Q: The target is an insertion element IS402-like domain-containing protein from Collimonas.

Target sequence: MSQIQEYKLKLRDDQWLQLESHLIGKPSDPGVCARNNRLFIEAILWVVSNHALWQSIPPQLGKWNATYVRFRRWTESNFWRFLAQSRIQDPELLRMLEKIADYADLYTQRKEQRLRRSMHKKLYRGEIVPSEGV

Starting minibinder: QSPLLAAILSMDTEELMDLLADYALAIEADDGGDDDDDETNEIFERYFRLWKFFRRQYLAALAAQ

Predicted structure:
């Protein structure tokens, strides 16, 4: 009885090739080689599609903390929304990119809310004064 | 019990991950290093594992009150 288990990629090779063509124009990502972008996208799809914890990313897809840091960088440049609005023709691939973009938008919203609460607490405690034009 | 420790252990996972990611990027910028290197990854993972361990005990202690 065979117990060979491998992680199955969500992207077909043809879907990846289509997506890869849209990544060529992205501004350089510091310290990241373009050839591991496929595993990076697969790791994001794992988290988004499974509603999973970042720590649960299969190790075959890379280090979860490095994936998270890179996800944040791409999110800050709004690149996920750019991909989701591209001329990609494959409807399944486009649906996957939409899910990533929606996830990234929600992440940004939560991060902004945390920042606003932190600044509000400092203002309340007098650590940051209001502008004089009140 | 320390108010600072309680605040850290009360963070949600995403808040802590963002704190650690910001710290990792600051180290990389100072040394000109890559945010994907093994040393940065080990520091991130080590602090995250320690936080999870102590947070679980902290929450269990609160629930026992």
């Amino acid at each position: 009885m065979s117990q060979i288990q491998e992680y199955k990629l969500k992207l077909r090779d043809d879907q990846w090739l289509q997506l890869e063509s849209h990544l060529i124009g992205k501004p350089s990502d510091p310290g990241v080689c373009a050839r591991n972008n496929r595993l990076f996208i697969e790791a994001i799809l794992w988290v988004v599609s499974n509603h999973a914890l970042w720590q649960s990313i299969p190790p075959q897809l890379g280090k979860w903390n490095a994936t998270y840091v890179r996800f944040r960088r791409w999110t800050e440049s709004n690149f996920w929304r750019f991909l989701a609005q591209s001329r990609i023709q494959d409807p399944e691939l486009l649906r996957m990119l939409e899910k990533i973009a929606d996830y990234a938008d929600l992440y940004t919203q939560r991060k902004e809310q945390r920042l606003r609460r932190s600044m509000h607490k400092k203002l309340y405690r007098g650590e940051i004064v209001p502008s004089e034009g009140v | 019990q320390s108010p600072l420790l309680a605040a850290i252990l009360s963070m949600d996972t995403e808040e802590l991950m963002d704190l650690l990611a910001d710290y990792a990027l600051a180290i990389e910028a100072d040394d000109g290093g890559d945010d994907d290197d093994d040393e940065t990854n080990e520091i991130f993972e080590r602090y995250f594992r320690l936080w999870k361990f102590f947070r679980r005990q902290y929450l269990a202690a609160l629930a026992a009150q």

A: All structures and binding outcomes here are computed predictions, not measurements.

Q: What happens when the binder changes glutamate 15 to tryptophan and aspartate 34 to glutamine?

A: Predicted affinity decreases, and the starting design stays. Binder Glu15 rests against the target's Arg114, while Asp34, in a loop, only grazes the target. Losing acids beside a basic surface may hurt, but the variant's placement is uncertain and neither change is isolated.

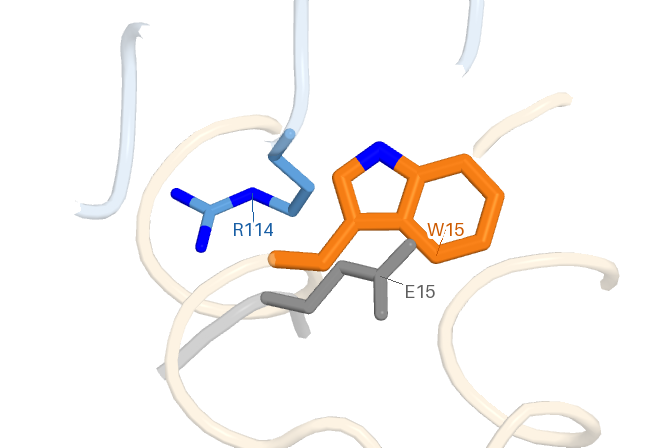
Glutamate 15 to tryptophan near target Arg114, with old side chains gray, new ones orange and target residues blue. Each close-up shows one of several predicted models, with close polar atoms joined by dashes; only those that persist from model to model count as bonds in the text.

Q: What about aspartate 18 to glycine with phenylalanine 48 to isoleucine?

A: The pair decreases predicted affinity, with no reliable docking. Binder Asp18, in the second helix, hydrogen-bonds to target Tyr68 and Tyr107 and forms salt bridges with Arg72 and Arg114. Binder Phe48 lies against target Gln55 and Trp64. Glycine has no side chain and isoleucine no aromatic ring, so either loss could matter.

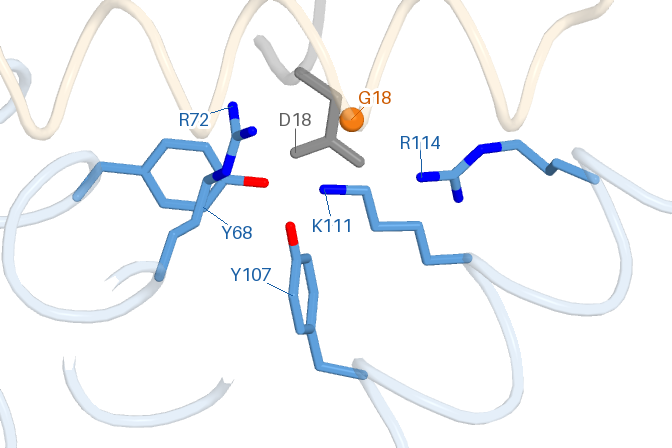
Aspartate 18 to glycine, overlaid on the earlier pose, with target Tyr68, Arg72, Tyr107 and Arg114.

Q: And aspartate 22 to asparagine with aspartate 34 to arginine?

A: Predicted affinity decreases here too. Binder Asp22 forms a salt bridge with target Arg72, which neutral asparagine cannot do, and the new arginine brings positive charge toward a basic target. Both are plausible causes, though the variant's contacts are unresolved.

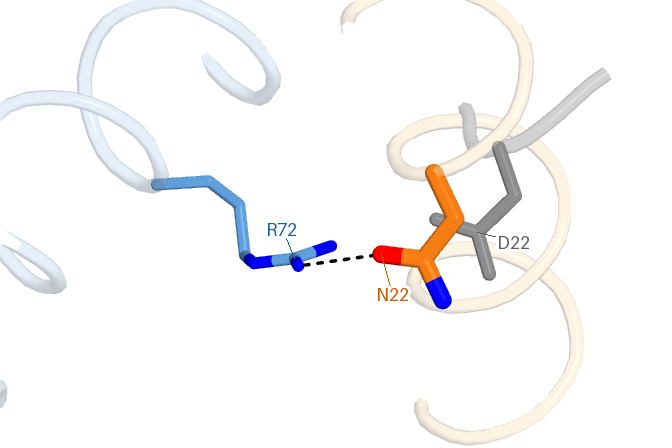
Aspartate 22 to asparagine beside target Arg72.

Q: How does methionine 17 to glycine fare with phenylalanine 44 to methionine?

A: Modeled affinity decreases, and the binder finds no dependable position. Its Met17 nestles against target Trp54, Trp64 and Tyr68, and its Phe44 against target Trp64 and Asn65. Together the changes probably strip hydrophobic cover from this aromatic patch; glycine may also loosen the helix.

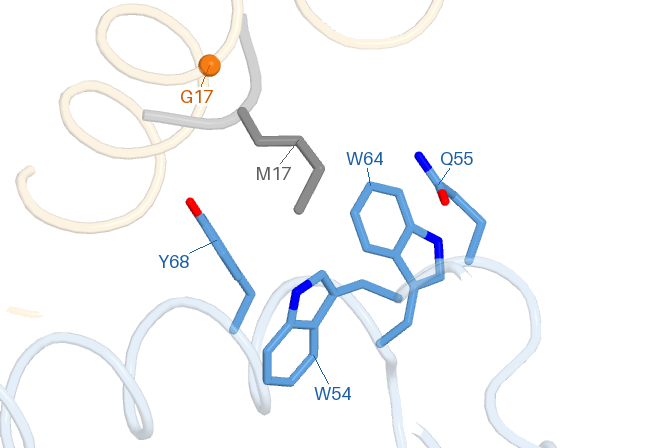
Methionine 17 to glycine, overlaid on the earlier pose, with target Trp54, Trp64 and Tyr68.

Q: What does aspartate 18 to glutamine do alone?

A: It decreases predicted affinity and leaves the docking uncertain, so the starting design remains the best design so far. Glutamine can hydrogen-bond, but it is longer and uncharged. The site between target Arg72 and Arg114 seems to need aspartate's charge, its short reach, or both.

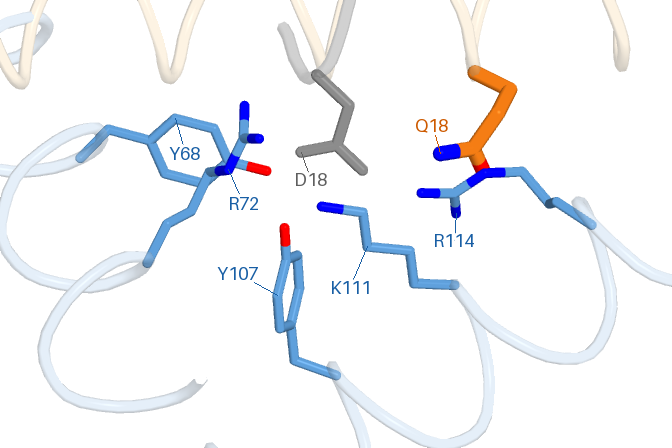
Aspartate 18 to glutamine, overlaid on the earlier pose, with target Tyr68, Arg72, Tyr107 and Arg114.

Q: What comes of asparagine 41 to serine with glutamate 45 to aspartate?

A: Predicted affinity increases, making this the best design so far. In the binder's third helix, Ser41 keeps the hydrogen bonding to target Asn65 and adds a link involving the backbone. Binder residue 45 only skims target Trp64 and Asn65, before and after. The smaller serine may fit more closely, but the changes share the credit.

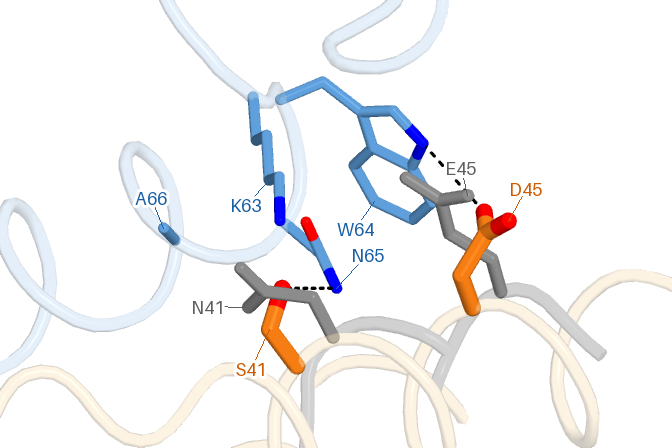
Asparagine 41 to serine and glutamate 45 to aspartate near target Trp64 and Asn65.

Q: With those carried forward, what about aspartate 18 to glutamate and aspartate 22 to alanine?

A: Predicted affinity decreases sharply, with no trustworthy placement. In the best design so far, both binder aspartates pair with target Arg72 and Lys111, and Asp18 also with Arg114. Alanine removes a charge, while glutamate keeps one but may overshoot its partners. Their separate effects are unknown.

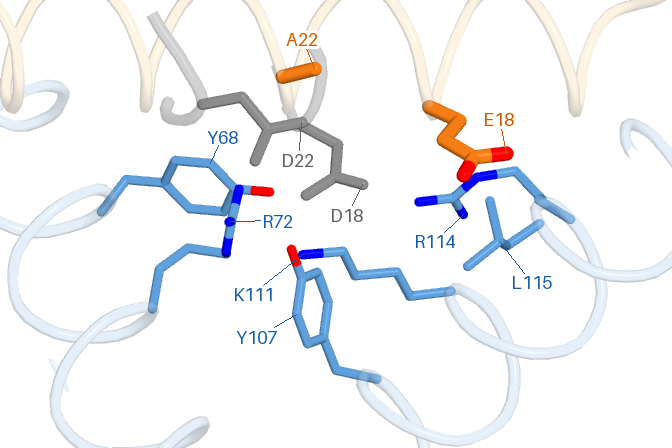
Aspartate 18 to glutamate and aspartate 22 to alanine, overlaid on the earlier pose, with target Arg72, Lys111 and Arg114.

Q: And isoleucine 43 to valine?

A: Predicted affinity is essentially unchanged, and the binder keeps Ile43. Neither side chain makes lasting contact with the target, which probably explains why trimming it matters so little.

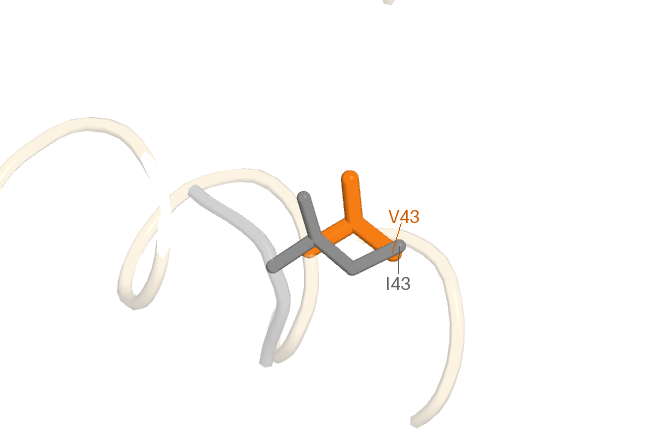
Isoleucine 43 to valine, with no target residue close enough to draw.

Q: What follows from aspartate 45 to arginine?

A: A large decrease in predicted affinity. Binder Asp45 hardly meets target Trp64 and Asn65, so lost contacts don't explain it, and the variant cannot be placed reliably. A long, positive side chain may crowd the interface or be repelled by the basic surface.

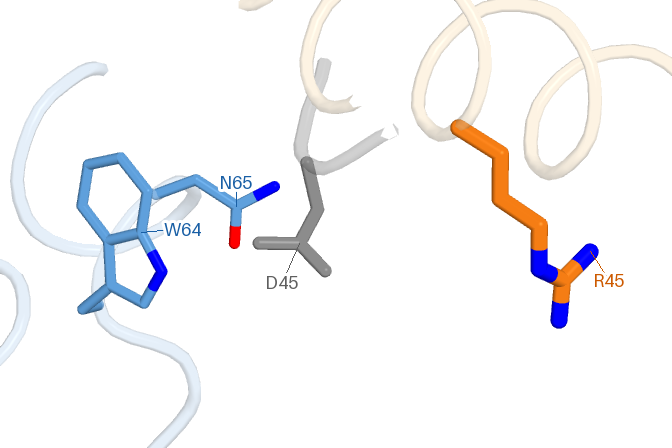
Aspartate 45 to arginine, overlaid on the earlier pose, with target Trp64 and Asn65.

Q: How about glutamate 14 to aspartate with glutamate 28 to aspartate?

A: Predicted affinity holds about level, and both glutamates stay. Binder Glu14 touches target Tyr107 and pairs with Arg110 and Arg114, whereas the shorter aspartate reaches only Arg114. Binder residue 28 pairs with target Arg73 either way. Charge may matter more than length at these positions.

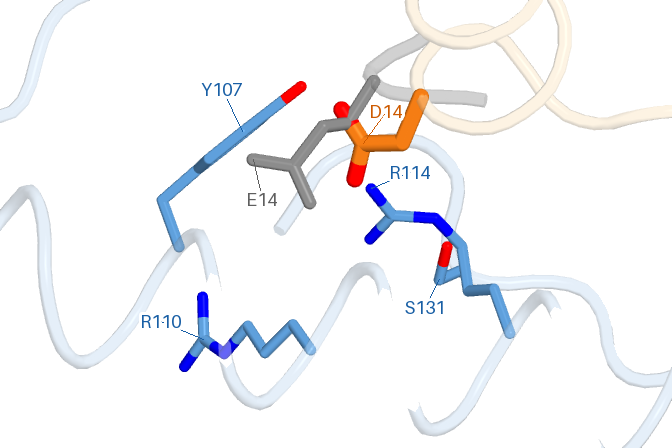
Glutamate 14 to aspartate near target Tyr107, Arg110 and Arg114.

Q: What about glutamate 15 to lysine with aspartate 45 to proline?

A: Expected affinity decreases steeply, and the docking becomes unreliable. Lysine puts a positive charge where binder Glu15 meets target Arg114, and proline may disrupt the binder's third helix. Either could be responsible. Like tryptophan at 15 and arginine at 45, each also removes an acid.

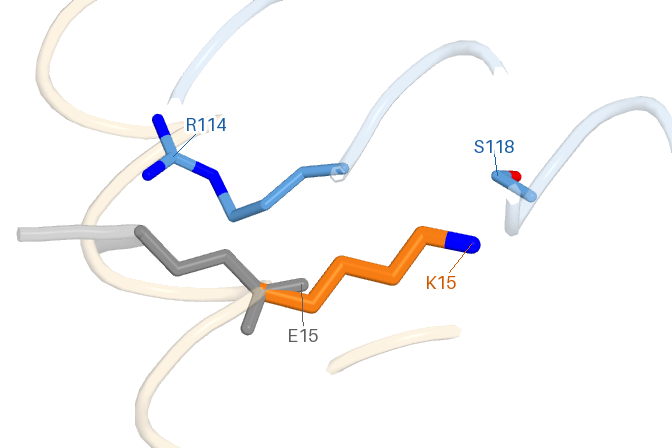
Glutamate 15 to lysine, overlaid on the earlier pose, with target Arg114 and Ser118.

Q: And aspartate 35 to proline with aspartate 36 to glutamate?

A: Predicted affinity increases, and this variant becomes the best design so far. Just before the change, neither loop aspartate holds the target steadily. Now binder Pro35 sits against target Pro30 and Val69, and binder Glu36 lies along target Ala66 and Arg70, forming a salt bridge with the latter. Binder Glu28 also gains contact with target Pro30. Proline may stiffen the loop while glutamate supplies reach.

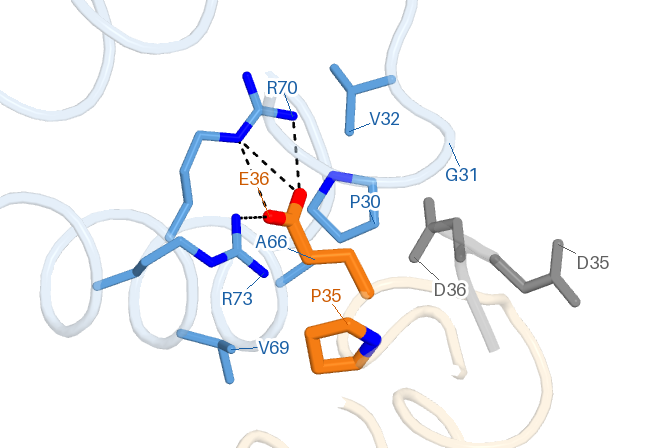
Aspartate 35 to proline and aspartate 36 to glutamate, with target Pro30, Ala66, Val69 and Arg70.

Q: From there, what do aspartate 22 to threonine and glutamate 36 to aspartate do?

A: They decrease predicted affinity and are not kept. Binder Thr22 only hydrogen-bonds to target Arg72, where aspartate has salt bridges to Arg72 and Lys111, though the change does remove a like charge near target Glu76. Binder Asp36 merely brushes target Ala66 and Arg70. Lost charge pairing at either site could explain the result.

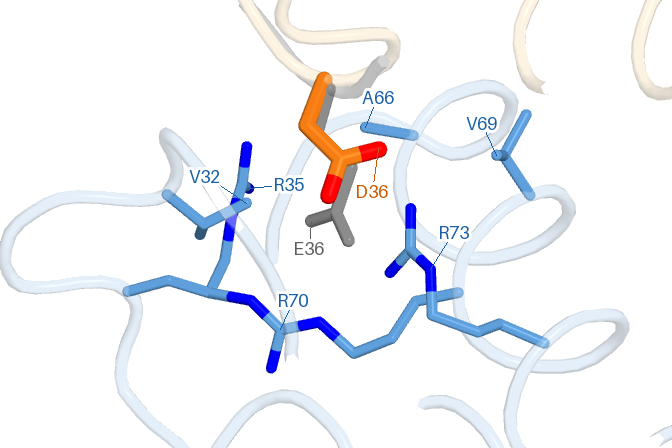
Glutamate 36 to aspartate near target Ala66 and Arg70.

Q: What about isoleucine 27 to arginine?

A: Predicted affinity increases, so binder Arg27 joins the best design so far. Neither residue has a persistent contact with the target, and the interface offers no explanation. An effect on the binder's own second helix is possible, but speculative.

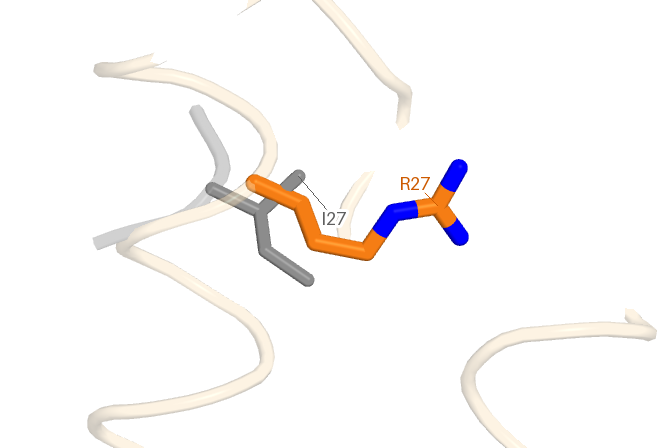
Isoleucine 27 to arginine, with no target residue close enough to draw.

Q: And methionine 17 to isoleucine?

A: Predicted affinity decreases, so methionine stays. Binder Ile17 still meets target Trp64 and Tyr68 but loses Trp54. As the earlier glycine variant also suggests, this patch seems to suit a long, flexible hydrophobic side chain that can reach across it.

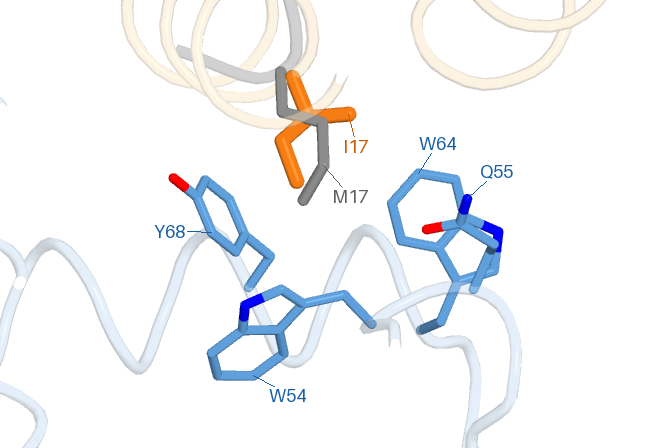
Methionine 17 to isoleucine among target Trp54, Trp64 and Tyr68.

Q: What happens with aspartate 38 to tryptophan?

A: The change decreases predicted affinity and is dropped. Binder Asp38 forms a salt bridge with target Lys63, while tryptophan finds no stable partner. Binder Glu42 takes over the pairing with that lysine, but apparently does not make up the loss.

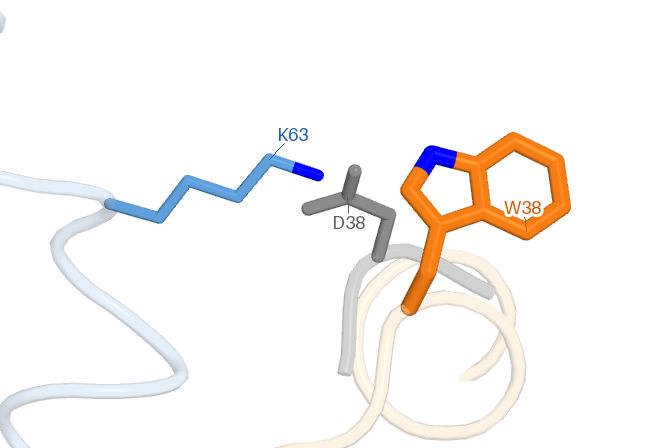
Aspartate 38 to tryptophan beside target Lys63.

Q: Which design is best overall?

A: The one combining asparagine 41 to serine, glutamate 45 to aspartate, aspartate 35 to proline, aspartate 36 to glutamate and isoleucine 27 to arginine. Its predicted affinity is far above the starting design's, and its interface is modeled with confidence.

Final sequence: QSPLLAAILSMDTEELMDLLADYALAREADDGGDPEDDETSEIFDRYFRLWKFFRRQYLAALAAQ

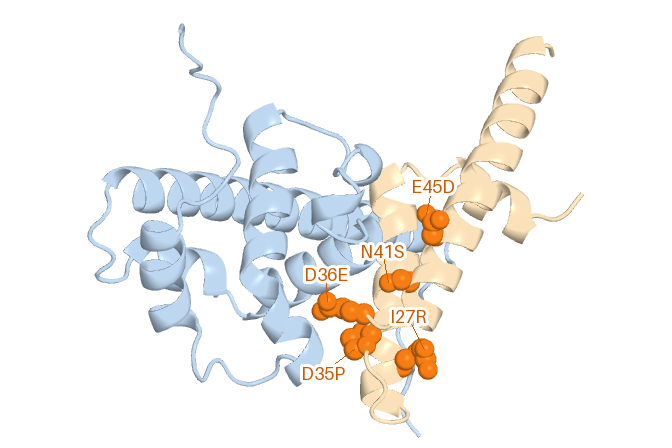
The final complex, with the target pale blue, the binder pale orange and side chains that differ from the start as orange spheres.

Q: What does this target want from a binder?

A: The predictions favor acids facing its arginines and lysines, around a hydrophobic center. Binder Asp18 links target Arg72, Arg114, Tyr68 and Tyr107, and Asp22 reinforces the hold on Arg72. Binder Glu36 has the length to reach target Arg70, and Asp38 pairs with Lys63. At binder positions 14 and 28, either acid seems acceptable.

In the center, the models favor binder Met17, Phe44 and Phe48 around target Trp64, though the phenylalanines are changed only alongside other residues. Binder Ala21, Ala24, Leu25 and Pro35 extend the nonpolar contact over target Tyr68 and Val69, and the small, polar Ser41 suits target Asn65. Binder Arg27 is favored for reasons the contacts don't reveal.

The predictions argue against replacing Asp18, shortening Met17, or giving up the acids at binder positions 22 and 38. They disfavor arginine at 45 and, less certainly, proline there, tryptophan or lysine at 15, and arginine at 34.